A phenylalanine, flanked by a leucine and a glutamate in a loop between helices, is the most distinctive residue at this site on the target, a DUF3077 domain-containing protein.

Target sequence: MNEDSIKGSSTGLKTIGVGVFGEGASGTAADRLFRVEPGHNADFVLEQAALLMNCVSKLTQHVLFEQDEAMICAAHYLSGMAKAMVEDLAHGMMVGSSGHIKSTS

Starting antibody Fv: VH: QVQLVQSGAEVKKPGASVKVSCKASGYTFTNDDIHWVRQAPGQGLEWMGWIYPRYGLTNYAQKVQGRVTMTADTSTSTAYMDLRSLRSDDTAVYYCARALKYYGLDVWGQGTTVTVSS VL: DIVMTQTPLSLSVTPGQPASISCKSSQSLLNSKGNNMLYWYLQKPGQPPQLLIYEASNRFSGVPDRFSGSGSGTDFTLKISRVEAEDVGIYYCMQGSYGPATFGQGTKVEIK

Structure prediction before any mutation:
Amino acid sequence: MNEDSIKGSSTGLKTIGVGVFGEGASGTAADRLFRVEPGHNADFVLEQAALLMNCVSKLTQHVLFEQDEAMICAAHYLSGMAKAMVEDLAHGMMVGSSGHIKSTS
Amino acid sequence: QVQLVQSGAEVKKPGASVKVSCKASGYTFTNDDIHWVRQAPGQGLEWMGWIYPRYGLTNYAQKVQGRVTMTADTSTSTAYMDLRSLRSDDTAVYYCARALKYYGLDVWGQGTTVTVSS
Amino acid sequence: DIVMTQTPLSLSVTPGQPASISCKSSQSLLNSKGNNMLYWYLQKPGQPPQLLIYEASNRFSGVPDRFSGSGSGTDFTLKISRVEAEDVGIYYCMQGSYGPATFGQGTKVEIK
Repeated sequence: MNEDSIKGSSTGLKTIGVGVFGEGASGTAADRLFRVEPGHNADFVLEQAALLMNCVSKLTQHVLFEQDEAMICAAHYLSGMAKAMVEDLAHGMMVGSSGHIKSTS
Repeated sequence: QVQLVQSGAEVKKPGASVKVSCKASGYTFTNDDIHWVRQAPGQGLEWMGWIYPRYGLTNYAQKVQGRVTMTADTSTSTAYMDLRSLRSDDTAVYYCARALKYYGLDVWGQGTTVTVSS
Repeated sequence: DIVMTQTPLSLSVTPGQPASISCKSSQSLLNSKGNNMLYWYLQKPGQPPQLLIYEASNRFSGVPDRFSGSGSGTDFTLKISRVEAEDVGIYYCMQGSYGPATFGQGTKVEIK
């Protein structure tokens, strides 16, 4: 219920820039090519993630791949982007929730 | 030669889970989808889904969506199918099969019998 | 989902005689490249399915030339020119064109 000068609690959450995706040359999580930019509104980001996952759904509808590896690669990157966006927001909710609870300063 | 070897038969009670393995050899495991197909006793073939091992991308049949998880361990060239909340009508032989471009499901595992009984 | 309908569901064949199995799909199986995404499998007793015909008409490696596939769009046929004892089993058509893969009900072929 505690709100600062921003309009209601429904519009407060933004990306914090920790969501990452894209395997680097080592193939490890520490070596990622892409990062979610901080400061984007959660509702917009979730809408975009849903659009990306719809694209993935379309790309993966074929049972037997008659497509070249480019379509599979596209599905992989699009799903990775959507996952990174959702995870970034989830981390921001945890940080904001912890900060909200603890930082009543 | 190209070969898919599956784990052994399982007997489960309703509500349990089963995880079937499918070890691939004789080709580059990360290059081709692994499909899962089941066959209930005296019935035809029912497709369950596929996994693309390189990226872990999956597509599941609607009938099992929410109860199935397909995974792949590229370090051991092994695909897995985990089916949860088992029901008696999940009693079947479960096959893994490699999909090869143009040829379809060209190599099949030997099958894993899963019996779900109370 | 694309429904695959096989006829007949059972065949009893004298050795050396021909056999023919029909497979009909509820939608066209032609893809954007002009290929029919239709596959034929044989499941011999106690064995997993094995691929016979891919893309409607092409014999898979090691499949005897007495097996042939034909058809396009929604209507497909598997023919065995002279049935042998080793051909006993259940034949399935499968579509791989759209949505979940679907199989026909199977056609059991027996020697009489």

Binder residues are marked HC or LC (heavy or light chain) and numbered sequentially along each chain; unmarked residues are the target's. All structures and outcomes here are computed, and none has been checked experimentally. Each mutant is built on the template, the best design so far.

## Mutant 1: HC 57

HC L57->D replaces a leucine resting against I72. The mutant is predicted to bind far worse and has no reliable pose. A carboxylate probably suits this hydrophobic helix face poorly.

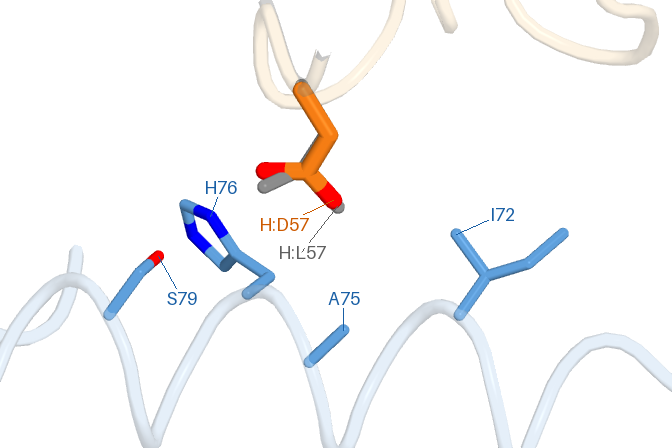
HC L57->D laid onto the template's pose, with the old side chain gray, the new one orange, and target I72, A75, H76 and S79 blue. Dashes in these pictures mark polar contacts in a single prediction; the text goes by what most predictions agree on, which may be fewer bonds.

## Mutant 2: HC 33

HC D33->L changes an aspartate that only grazes V63. Predicted affinity increases, making this the template. The leucine lies against Q67, and the HC A99 backbone gains a hydrogen bond to the same residue. Leucine is likely cheaper to bury here than an unpaired charge.

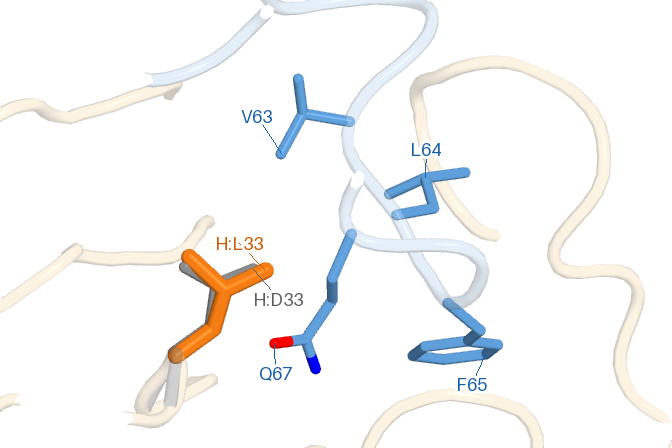
HC D33->L beside V63, L64, F65 and Q67.

## Mutant 3: HC 55, 58, 102

HC Y55->I + HC T58->L + HC Y102->F alters, respectively, a ring against I72 and H76, a marginal T60 contact and a backbone partner of F65. It underperforms badly in silico. No dependable pose emerges; losing the ring on the helix is one possible cause.

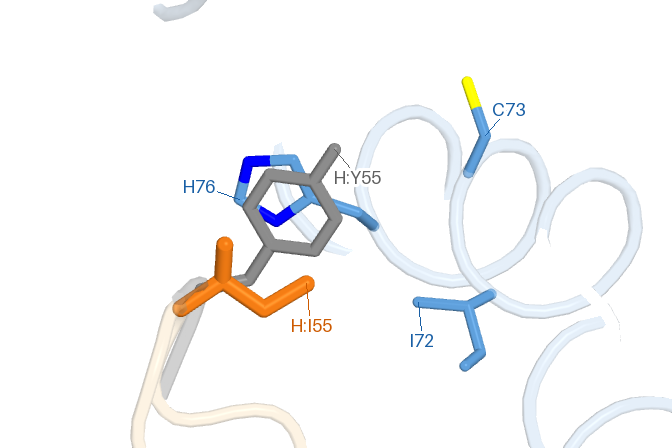
HC Y55->I near I72, C73 and H76.

## Mutant 4: HC 32, 99; LC 98, 101

Next is HC D32->Q + HC A99->N + LC Y98->E + LC A101->G. Beforehand, HC D32 skims Q67, HC A99 contacts F65 and Q67, LC Y98 engages Q61 and H62, and LC A101 touches L64.

The mutant is predicted to bind better, and all four mutations carry forward. HC Q32 hydrogen-bonds to Q67, HC N99 lies against F65 and Q67, and LC G96 gains a backbone bond to F65. Both mutated LC positions loosen, so a better grip around F65 and Q67 seems to outweigh those losses.

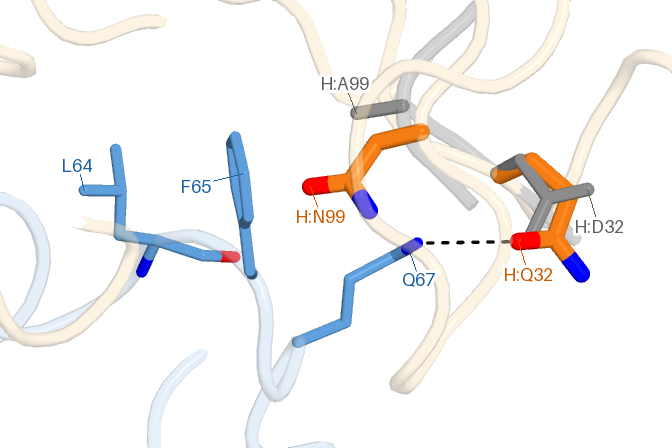
HC A99->N and HC D32->Q with L64, F65 and Q67.

## Mutant 5: HC 55

HC Y55->R swaps only the ring covering I72 and H76. Predicted affinity decreases. Arginine hydrogen-bonds to H76 but leaves I72, suggesting that nonpolar coverage is worth more here than the added bond.

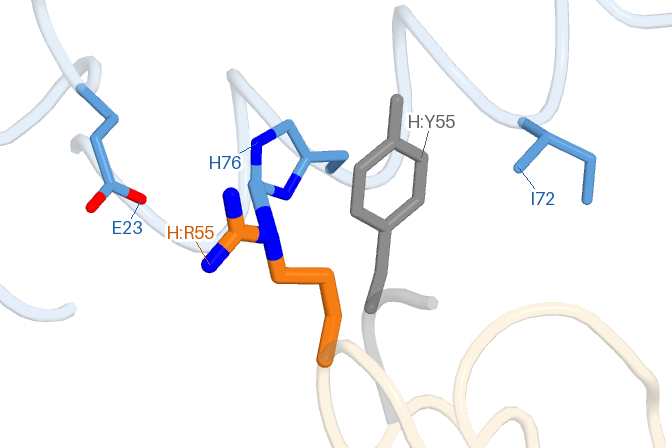
HC Y55->R with E23, I72 and H76.

## Mutant 6: LC 31, 96, 99

LC N31->G + LC G96->E + LC G99->R replaces a hydrogen-bond partner of E66 and two glycines that pair with the backbone at F65 and Q61. Predicted binding is much worse, with no trustworthy pose. Losing the E66 bond or crowding the loop could be responsible.

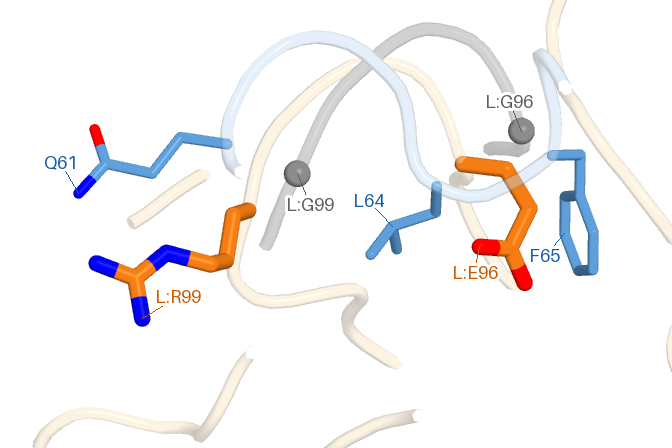
LC G96->E and LC G99->R near Q61, L64 and F65.

## Mutant 7: HC 32, 52, 100; LC 96

HC Q32->Y + HC Y52->W + HC L100->I + LC G96->F changes residues that, in order, bond to Q67, touch I72, brush Q67 and pair with the F65 backbone. Predicted affinity falls steeply, and the placement is uncertain. Three larger side chains may simply not fit.

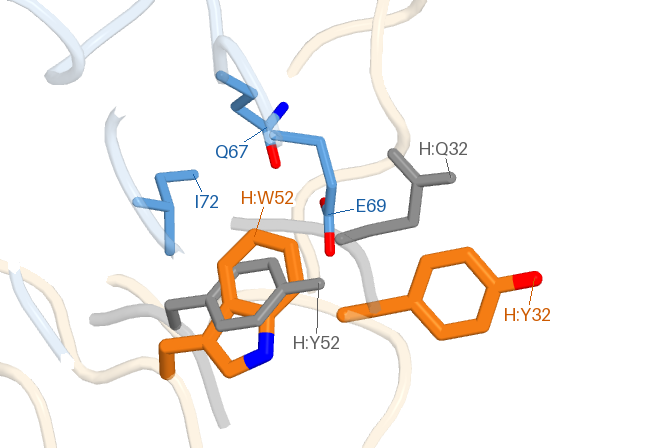
HC Y52->W and HC Q32->Y near Q67, E69 and I72.

## Mutant 8: HC 31, 105; LC 94

In HC N31->Y + HC L105->D + LC M94->I, the asparagine hardly reaches Q67, while the leucine and methionine both touch F65. The mutant is predicted to bind far worse. HC Y31 gains a backbone bond to Q67 and LC I94 retains F65, but HC D105, HC H35 and HC N99 lose that ring. A charge in its pocket is the likeliest cause.

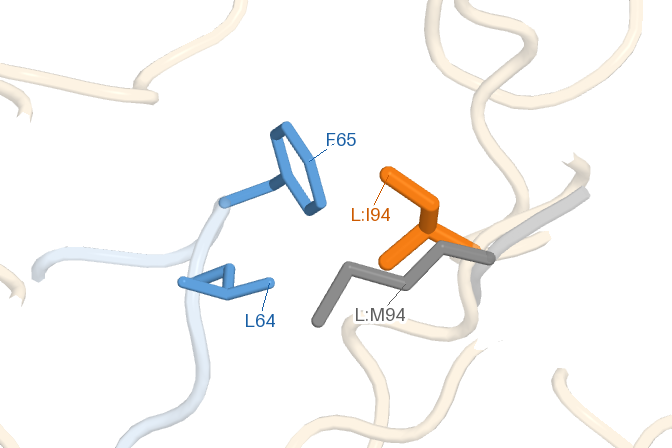
LC M94->I beside L64 and F65.

## Mutant 9: HC 32, 33, 57; LC 99

HC Q32->L + HC L33->W + HC L57->R + LC G99->S replaces two Q67 partners, a leucine spanning T60, I72 and A75, and a backbone partner of Q61. It underperforms in silico. HC W33 reaches I72, HC R57 bonds to S79 and LC S99 shifts to H62. These gains apparently cannot offset lost Q67 hydrogen bonds and T60 packing.

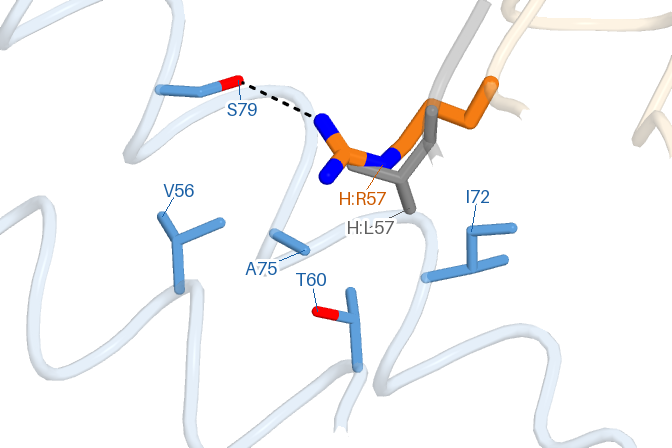
HC L57->R among T60, I72, A75 and S79.

## Mutant 10: HC 31

HC N31->D alters a residue at the fringe of Q67. Predicted affinity is essentially unchanged, and the template stays. Aspartate is equally peripheral, so its charge probably remains solvated.

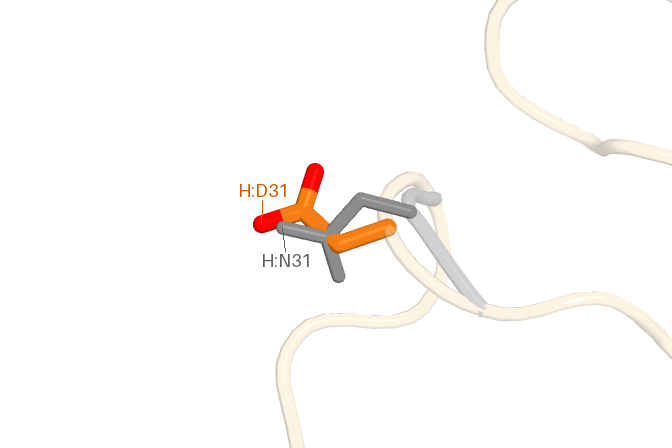
HC N31->D, with no target residue close enough to draw.

## Mutant 11: HC 33; LC 96, 97

HC L33->Y + LC G96->N + LC S97->R changes the leucine on Q67, the glycine bonded to F65 and a serine skirting H62 and L64. Predicted affinity drops sharply. HC Y33 touches L64 and Q67, and LC N96 touches F65, but both lose their backbone bonds; LC R97 finds no stable partner. Added bulk may displace the loop.

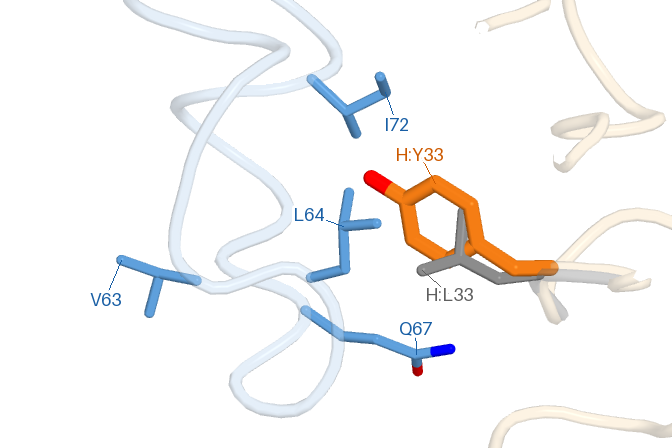
HC L33->Y with V63, L64, Q67 and I72.

## Mutant 12: HC 102; LC 31, 99

HC Y102->F + LC N31->V + LC G99->H affects a faint F65 contact, the E66 hydrogen bond and the Q61 backbone bond. The mutant is predicted to bind worse. HC F102 bonds to the F65 backbone, and LC H99 to those of T60 and H62. However, LC V31 trades E66 for V63, and bonds to Q67 disappear, which plausibly costs more.

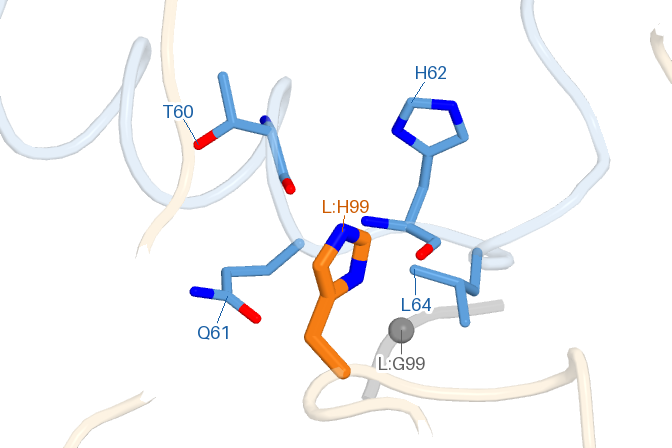
LC G99->H with T60, Q61, H62 and L64.

## Mutant 13: HC 102, 103; LC 99

HC Y102->G + HC Y103->I + LC G99->S replaces two tyrosines with little or no target contact and the glycine paired with Q61. It outperforms in silico and becomes the template. HC G102 pairs with the F65 backbone, while LC S99 keeps the Q61 bond and adds one to the V63 backbone. A small hydroxyl may suit this spot, though it is never tested alone and also appears in mutant 9.

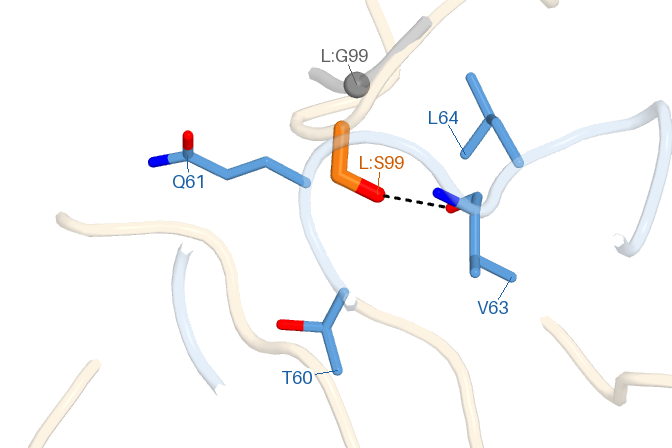
LC G99->S with T60, Q61, V63 and L64.

## Mutant 14: HC 33, 99; LC 39, 97

Consider HC L33->Y + HC N99->E + LC Y39->F + LC S97->G. Both HC residues bond to Q67, HC N99 and LC Y39 contact F65, and LC S97 is marginal. Predicted binding is far worse. HC E99 and LC F39 preserve their contacts, while HC Y33 adds V63 but loses its backbone bond to Q67. That echoes mutant 11, although the contacts hardly explain so large a drop.

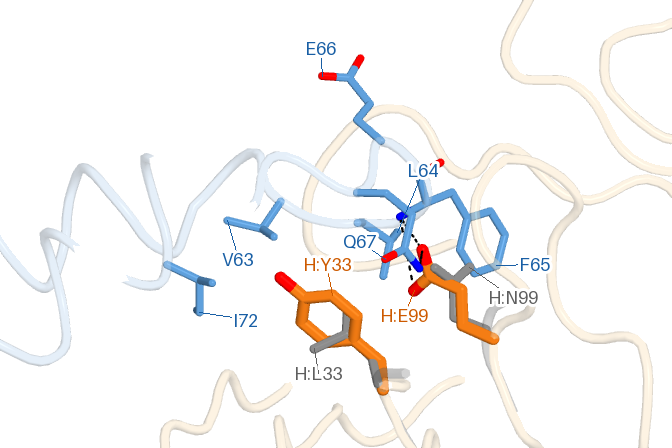
HC N99->E and HC L33->Y along V63 to Q67.

## Mutant 15: HC 52, 99; LC 31, 39

HC Y52->K + HC N99->D + LC N31->P + LC Y39->D changes, in order, partners of E69 and I72, of F65 and Q67, of E66, and of F65. The mutant underperforms heavily in silico, without a credible pose. Two carboxylates beside F65 are a plausible reason.

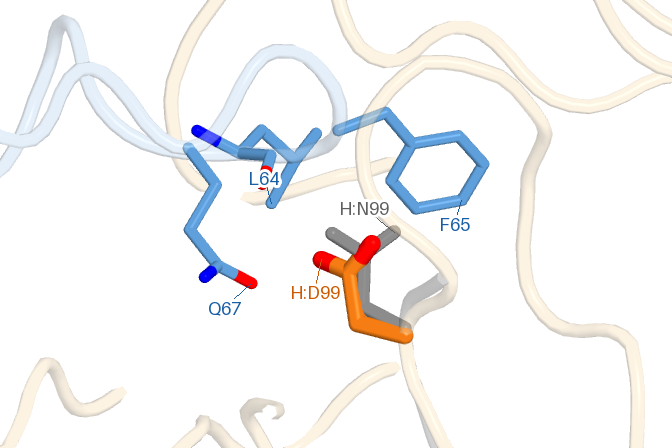
HC N99->D laid onto the template's pose, near L64, F65 and Q67.

## What the predictions favor

Mutant 13 is the best design, combining its own mutations with those of mutants 2 and 4. It is predicted to bind far better than the start, with moderate confidence in the modelled interface.

Final sequence: VH: QVQLVQSGAEVKKPGASVKVSCKASGYTFTNQLIHWVRQAPGQGLEWMGWIYPRYGLTNYAQKVQGRVTMTADTSTSTAYMDLRSLRSDDTAVYYCARNLKGIGLDVWGQGTTVTVSS VL: DIVMTQTPLSLSVTPGQPASISCKSSQSLLNSKGNNMLYWYLQKPGQPPQLLIYEASNRFSGVPDRFSGSGSGTDFTLKISRVEAEDVGIYYCMQGSESPGTFGQGTKVEIK

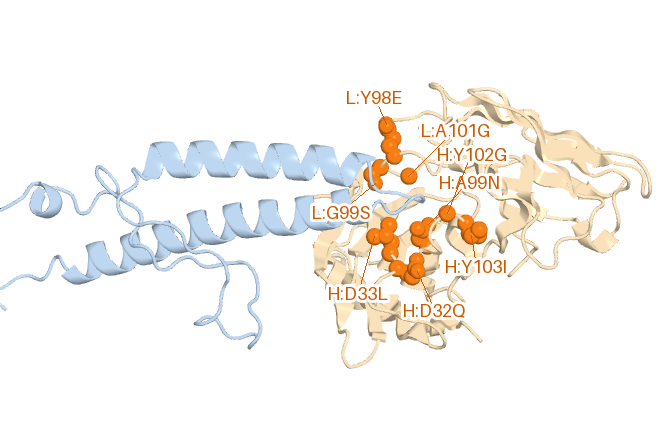
The final complex, with the target pale blue, the binder pale orange and changed side chains as orange spheres.

The predictions favor an uncharged, largely hydrophobic pocket for F65, lined by HC H35, HC L105, LC M37, LC Y39 and LC M94. Around it, they favor neutral amides for hydrogen bonding (HC N99 to F65 and Q67, LC N31 to E66), leucine at HC 33, and small residues along the target backbone (LC G96, LC S99, HC G102). The helix face around I72 prefers aromatic and aliphatic cover from HC Y52, HC Y55 and HC L57.

Avoid charges at HC 55 and HC 57, and aspartate at HC 33, all disfavored in single-mutation comparisons. Combined mutants also argue, less firmly, against acids beside F65, aromatics at HC 33, and replacing LC G96 or LC N31.